Engineer: The target is a bacterial helix-turn-helix transcriptional regulator, or possibly one domain of it: MLFCVAMKPYSHPEPQDVTLPTVMQALSDPCRIEILRALMEEGELACGDIPLDISKATRSHHFAVLREAGLVLTRTEGTRCMTSVRTEEMEKRFPGLLDLVMREKAKKTGKKPAAKSL

The starting design is a 66-residue minibinder: SPVTKSDVLKVIELGKKHSGERAEVFVRLADQVDTPEDYKLLLKFMKIFEKFEEVREIIERILAAA

Folding the sequences together gives this model.
């Protein structure tokens, strides 16, 4: 097919090639947790439509990390990148993991004040 | 000293009195790895979701010794 050579589709790992350490590292960032939550709530979104106050380069990096961890699927639609969560495949590989992400608020590890009820 | 599966399971049990549902997820994750480095990573991952300082402090102590 001569017409397909000019575009390169996104590469996604096969579910059996995804490792737990890679997935855990991908989920160890509050921004990536927020991206996943938005995608799971909305289904599929254009990458630019997720309301994050971060640079375009940082946004692109986060989506690449999620994609390489097997958590999301990105397809092109015209000039837009549409992203969705690989829910069924990830649930089969890591039962309950995505539910944990949706249900539990990740604690920010930044410059929080000392806990008042220690 | 190397982080062991026993260390991970002890932390999971301590956190269980606060949330039993996520404990089952963490046990299944612990069953999928078998190196000290991966147990260490799993403890760091578990700490992200741990709200109770008692349990967080135990995790930090294990990680500092590793």
């Amino acid at each position: 097919m001569l017409f397909c050579v000019a575009m390169k589709p996104y590469s996604h790992p096969e579910p059996q090639d995804v490792t737990l350490p890679t997935v855990m590292q991908a989920l160890s960032d509050p921004c990536r947790i927020e991206i996943l939550r938005a995608l799971m709530e909305e289904g599929e979104l254009a990458c630019g439509d997720i309301p994050l106050d971060i640079s375009k380069a940082t946004r692109s990096h986060h989506f690449a990390v999620l994609r390489e961890a097997g958590l999301v699927l990105t397809r092109t639609e015209g000039t837009r990148c549409m992203t969705s969560v690989r829910t069924e495949e990830m649930e089969k590989r890591f039962p309950g993991l995505l539910d944990l992400v949706m249900r539990e608020k990740a604690k920010k590890t930044g410059k929080k004040p000392a806990a008042k009820s220690l | 000293s190397p982080v062991t599966k026993s260390d991970v399971l002890k932390v999971i049990e301590l956190g269980k009195k606060h949330s039993g549902e996520r404990a089952e997820v963490f046990v299944r994750l612990a069953d999928q790895v078998d190196t000290p480095e991966d147990y260490k990573l799993l403890l760091k991952f578990m700490k992200i979701f741990e709200k109770f300082e008692e349990v967080r402090e135990i995790i930090e102590r294990i990680l500092a010794a590793a």

Where do they meet?

Analyst: The binder's second and third helices cover a largely hydrophobic patch that includes target Leu20, Pro21, Met24, Leu27, Leu97 and Leu100, with further contacts at target Ser28, Pro95 and Gly96. All structures here are computed, and each mutation's effect is inferred from them rather than measured.

Engineer: If I48V were adopted, would it be worth keeping?

Analyst: No, predicted binding declines. Binder Ile48, in the third helix, rests against target Ser28. Valine is one carbon smaller but keeps that contact, so the contacts don't explain the decline.

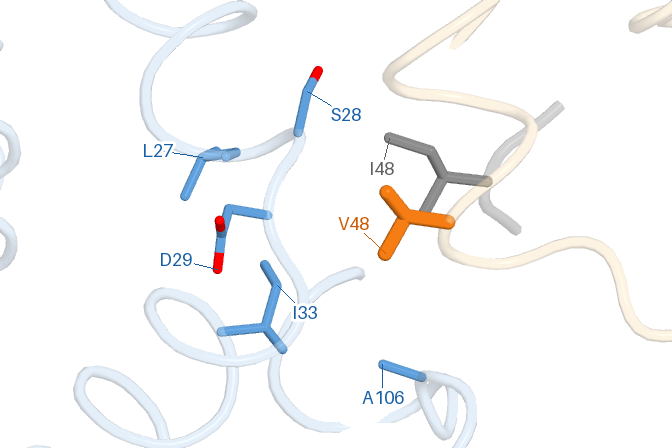
I48V, with the old side chain gray, the new one orange, and target residues including Leu27, Ser28 and Asp29 blue. The close-ups each come from a single predicted structure, whose polar contacts are dashed; only those that persist from model to model count as bonds in the text.

Engineer: How does L41V look for binding?

Analyst: Promising: predicted binding improves, making this the best design so far. Like leucine, valine at this third-helix position touches target Pro21, Met24 and Gln25. Further along, binder Phe45 gains a backbone hydrogen bond to target Ser28, and binder Ile48 reaches target Pro30. The shorter side chain may let the helix settle closer.

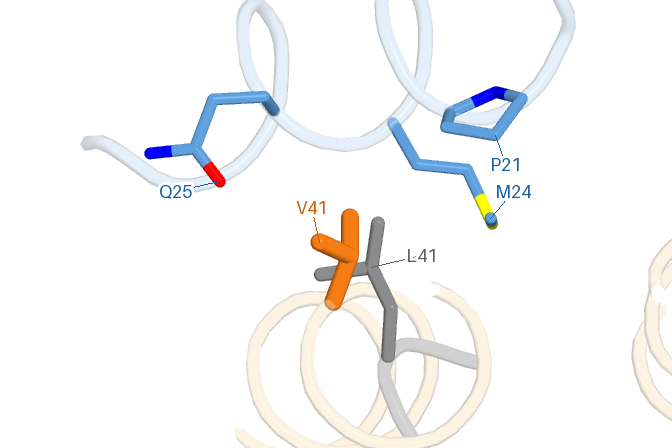
L41V beside target Pro21, Met24 and Gln25.

Engineer: Does V41E make the association less stable?

Analyst: Yes, far less stable in the prediction. Glutamate loses target Pro21 and only grazes Met24 and Gln25, and the contacts just gained by binder Phe45 and Ile48 disappear. A charged group is probably costly to shield from water on this largely nonpolar surface.

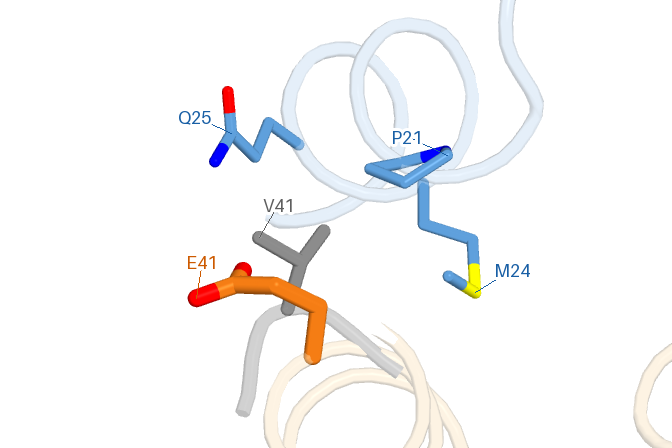
V41E with target Pro21, Met24 and Gln25.

Engineer: Does I48N strengthen or weaken the complex?

Analyst: It is predicted to weaken it greatly. Isoleucine lies against target Ser28 and Pro30, whereas asparagine merely brushes target Lys107. Binder Val41 also loses target Pro21, and binder Arg56 ends up near target Lys107, positive beside positive. The polar amide seems unable to replace isoleucine's packing.

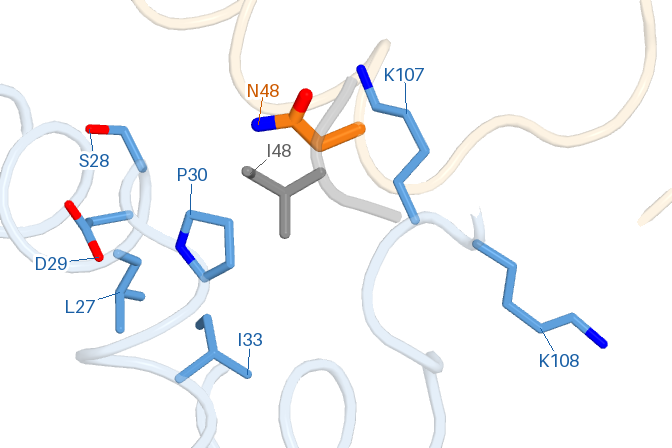
I48N near target Ser28, Pro30 and Lys107.

Engineer: Would R28L be worth keeping?

Analyst: No, predicted binding falls sharply, and the candidate has no reliable placement on the target. Binder Arg28, in the second helix, hydrogen-bonds to the backbone of target Pro95. Leucine's side chain cannot do that, so it may remove an anchor.

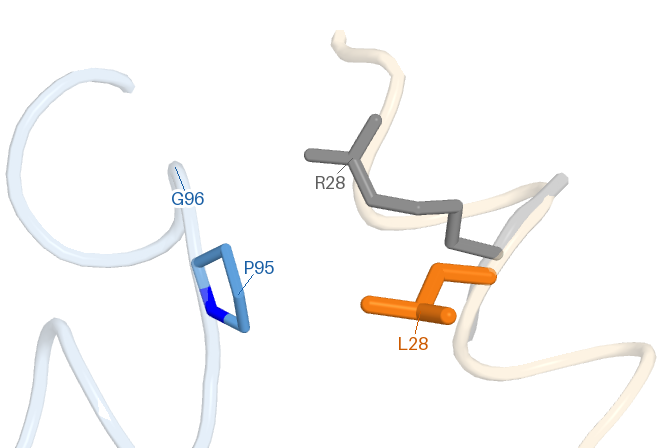
R28L laid onto the earlier design's pose, with target Pro95 and Gly96.

Engineer: How does V41F look?

Analyst: Poor; modelled binding deteriorates badly. Phenylalanine keeps target Met24 and Gln25 but loses Pro21, and the hydrogen bond from binder Phe45 to target Ser28 goes. New contacts elsewhere, with target Leu100 and Ile33, don't compensate. The ring is probably too bulky for the seating that valine allows.

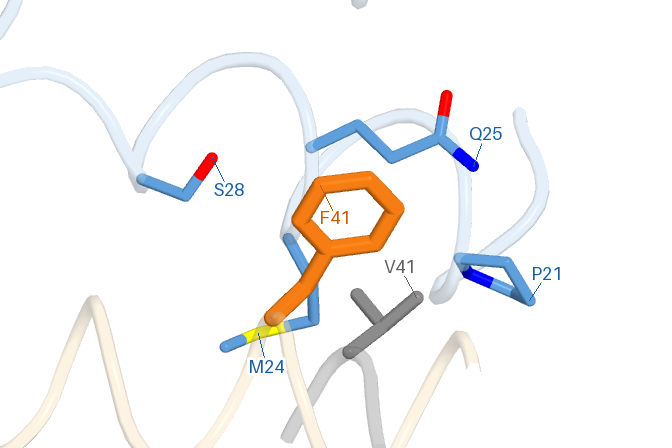
V41F among target Pro21, Met24, Gln25 and Ser28.

Engineer: Does L29I make the association less stable?

Analyst: Yes, it is expected to. Either side chain at this second-helix position touches target Leu20 and Met24, but the surroundings shift. Binder Val33 loses target Leu20 and binder Val41 loses target Pro21, despite gains elsewhere at target Leu100 and Asp29. Branching nearer the backbone may disturb the neighbors' fit.

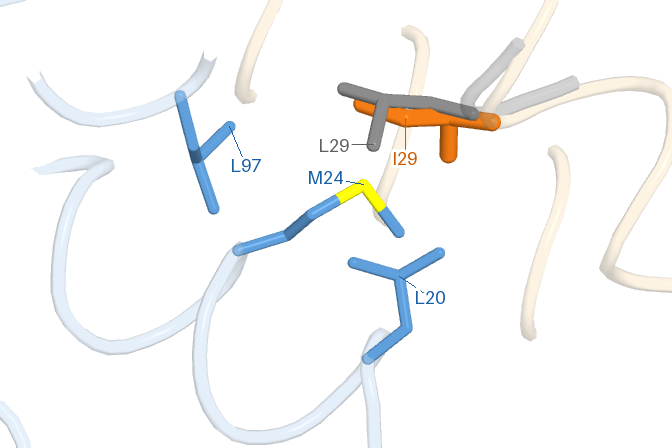
L29I beside target Leu20, Met24 and Leu97.

Engineer: Does V25E+R28P+D38N strengthen or weaken the complex?

Analyst: It greatly weakens the predicted complex, leaving no trustworthy pose. Beforehand, binder Val25 touches target Gly96, binder Arg28 bonds to target Pro95, and binder Asp38 meets target Pro21. Proline removes the arginine's hydrogen bond and could distort the second helix, but the three effects can't be separated.

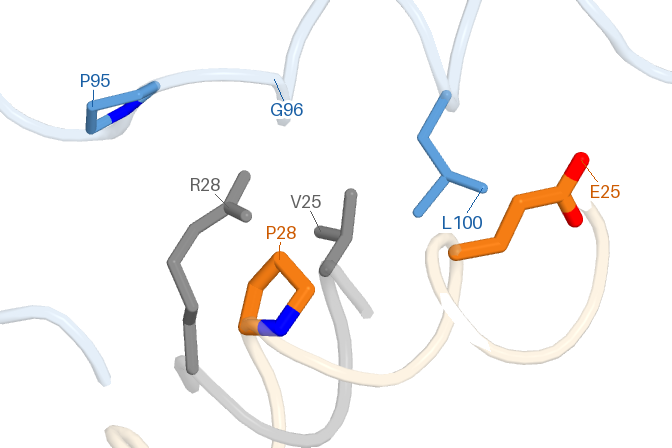
V25E and R28P laid onto the earlier design's pose, with target Pro95, Gly96 and Leu100.

Engineer: If I48T were adopted, would it be worth keeping?

Analyst: Yes, computed binding improves, and it joins Val41 in the best design so far. Threonine keeps target Ser28 and Pro30, adds Asp29, and makes a backbone-to-backbone hydrogen bond with target Lys107. Binder Leu29 also gains target Leu97. Threonine branches like isoleucine and valine but carries a hydroxyl, a combination that may suit this more polar edge of the site.

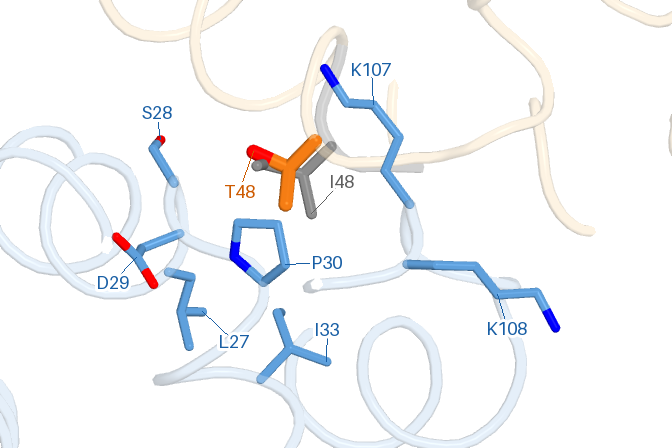
I48T with target Ser28, Asp29, Pro30 and Lys107.

Engineer: With Thr48 in place, how does V41L look?

Analyst: Poor; predicted binding drops steeply. The restored leucine touches target Pro21 and Gln25 but misses Met24, and binder Leu29 loses target Met24 and Leu97. This supports the idea that binder position 41 needs a compact nonpolar side chain.

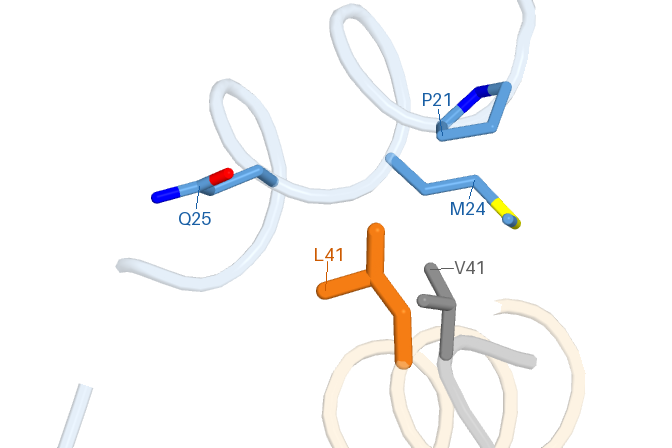
V41L against target Pro21, Met24 and Gln25.

Engineer: Does V33M+T48S+E50D make the association less stable?

Analyst: Yes, much less stable as modelled, with no dependable pose. Before the change, binder loop residue Val33 touches target Pro21, binder Thr48 lies along target Ser28 to Pro30, and binder loop residue Glu50 forms a salt bridge and a backbone hydrogen bond with target Lys105. Lengthening the first side chain or shortening the others could upset these contacts, but this candidate isolates none of them.

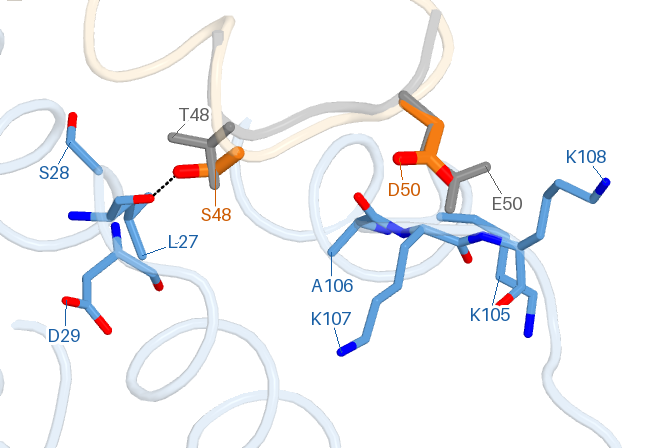
T48S and E50D near target Ser28, Asp29, Lys105 and Lys107.

Engineer: Does T48S alone strengthen or weaken the complex?

Analyst: It weakens the modelled complex, though less than the triple mutation does. Serine retains the backbone hydrogen bond with target Lys107 but gives up the packing against Ser28, Asp29 and Pro30. A hydroxyl alone seems insufficient without threonine's methyl group.

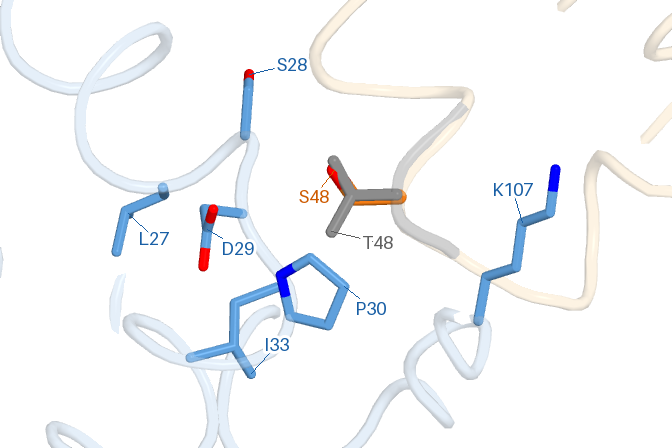
T48S beside target Ser28, Asp29, Pro30 and Lys107.

Engineer: Would F26S+L42F+F49P be worth adopting?

Analyst: No, predicted binding declines severely, and the binder sits differently. Binder position 26, in the second helix, trades packing against target Leu100 for a glancing contact with Met24. In the third helix, Phe42 adds target Leu20 to leucine's Met24 contact, while Pro49 makes no lasting contact where phenylalanine reaches target Ile33, Leu100, Glu104 and Ala106. Losing both rings around Leu100 is a plausible cause, though no single mutation can be blamed.

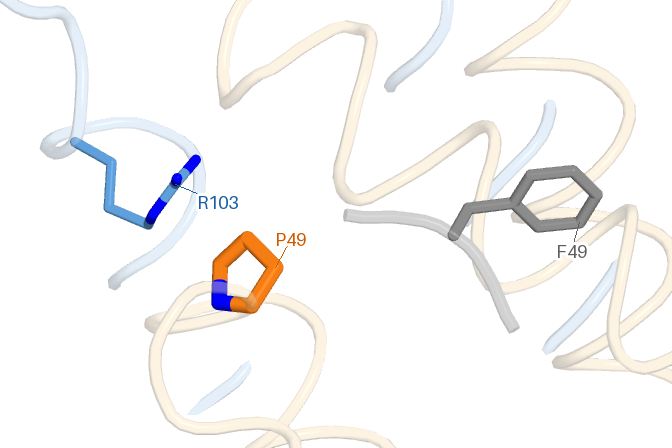
F49P with target Arg103, the old binder laid onto the new pose.

Engineer: How does R22V+F26Y+V33A look for binding?

Analyst: Poor; binding is predicted to be far worse. Binder Arg22, in the second helix, has a salt bridge to target Glu104, while valine touches target Leu100 instead. Binder Tyr26 preserves phenylalanine's Leu100 contact. Binder Ala33 gives up target Pro21 and scarcely reaches Leu20. The lost salt bridge and thinner loop packing could both contribute.

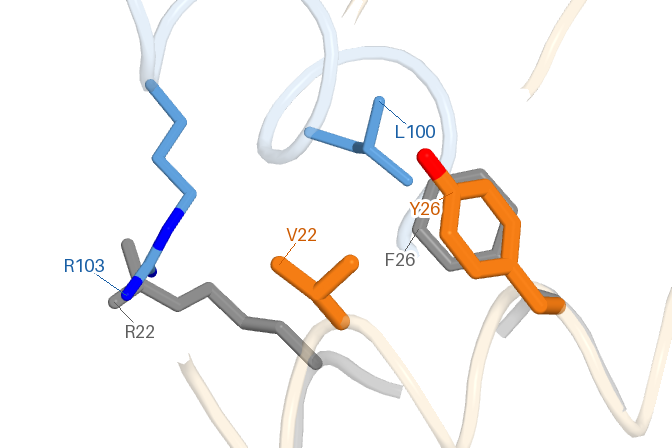
R22V and F26Y with target Leu100 and Arg103, the old binder laid onto the new pose.

Engineer: Does F26Y+V33L+F49L make the association less stable?

Analyst: No, the predicted association becomes more stable, and all three enter the best design so far. Binder Leu33 spans target Leu20, Pro21 and Met24, where valine touches only Pro21, although binder Leu29 loses Met24. Binder Tyr26 stays on target Leu100, and binder Leu49 keeps target Ile33 and Leu100 while releasing Glu104 and Ala106. Fuller hydrophobic coverage by the loop may help, but the credit belongs to the set.

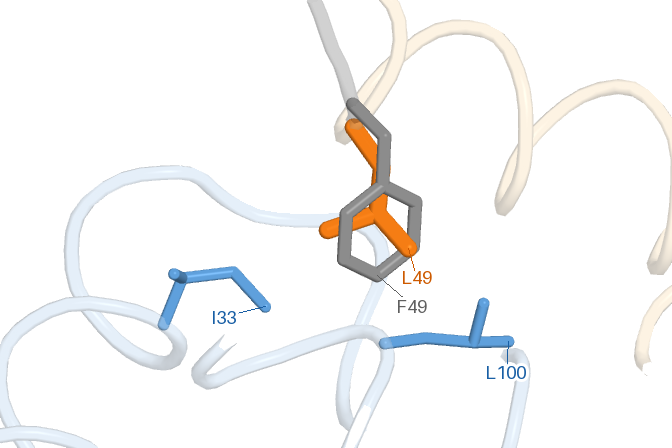
F49L with target Ile33 and Leu100, the old binder laid onto the new pose.

Engineer: Does R22E strengthen or weaken the complex?

Analyst: It weakens it in the prediction. Binder Arg22 now lies against target Leu100 and Arg103, despite sharing the latter's positive charge. Glutamate removes that repulsion but keeps only Leu100 and forms no salt bridge. The lost packing may matter more, or the target's nearby Asp99 and Glu104 may disfavor another acid.

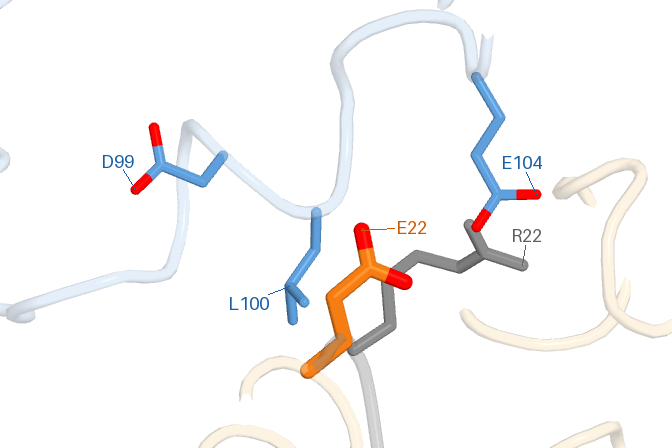
R22E with target Asp99, Leu100 and Glu104, the old binder laid onto the new pose.

Engineer: If L42K were adopted, would it be worth keeping?

Analyst: No, expected binding is much poorer, and the binder's placement becomes uncertain. Binder Leu42 sits against target Met24, within the hydrophobic patch. Lysine would probably bury a charge there without a partner.

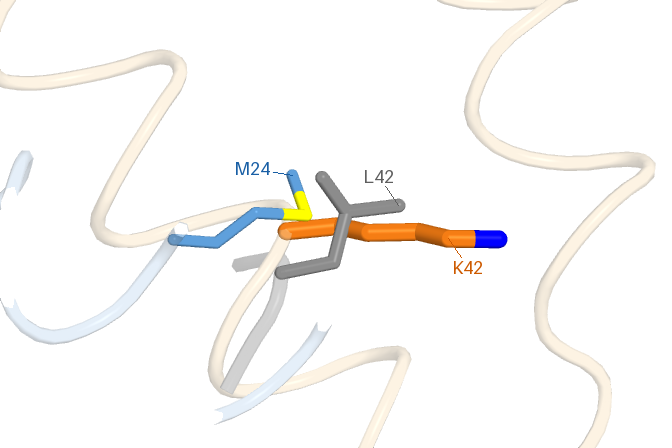
L42K beside target Met24.

Engineer: Which design comes out best overall?

Analyst: The one carrying F26Y+V33L+L41V+I48T+F49L. It is predicted to bind far better than the start, with a confidently modelled interface: SPVTKSDVLKVIELGKKHSGERAEVYVRLADQLDTPEDYKVLLKFMKTLEKFEEVREIIERILAAA

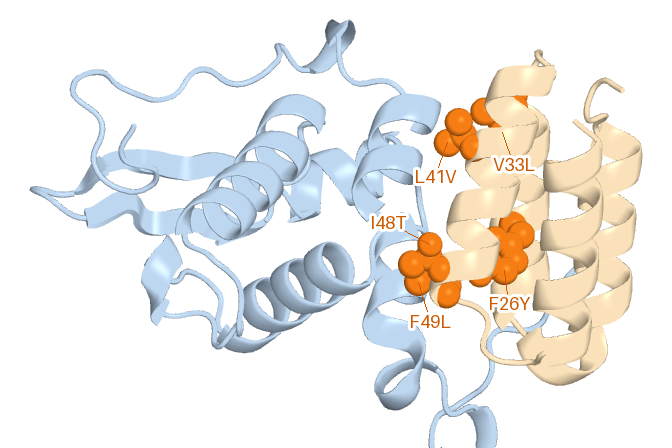
The final complex, with the target pale blue, the binder pale orange, and side chains that differ from the start as orange spheres.

Engineer: What does this target want from a binder?

Analyst: The predictions favor closely fitted nonpolar side chains over target Leu20, Pro21 and Met24, supplied by binder Leu29, Leu33, Val41 and Leu42. Shape matters: position 41 prefers compact valine, and 29 prefers leucine to isoleucine. Binder Phe45 bridges target Met24, Leu27 and Leu100, while binder Val25, Tyr26 and Leu49 also gather around Leu100. Tyr26, Leu33 and Leu49 are supported only as a group, and Phe45 only by its contacts.

At the edges, the predictions favor binder Arg28 for its hydrogen bond to target Pro95, binder Thr48 as a small, branched, polar partner for target Ser28 to Pro30, and arginine over glutamate at binder position 22. They argue against glutamate or extra bulk at binder position 41, lysine at 42, leucine at 28, and side chains at 48 that give up its packing.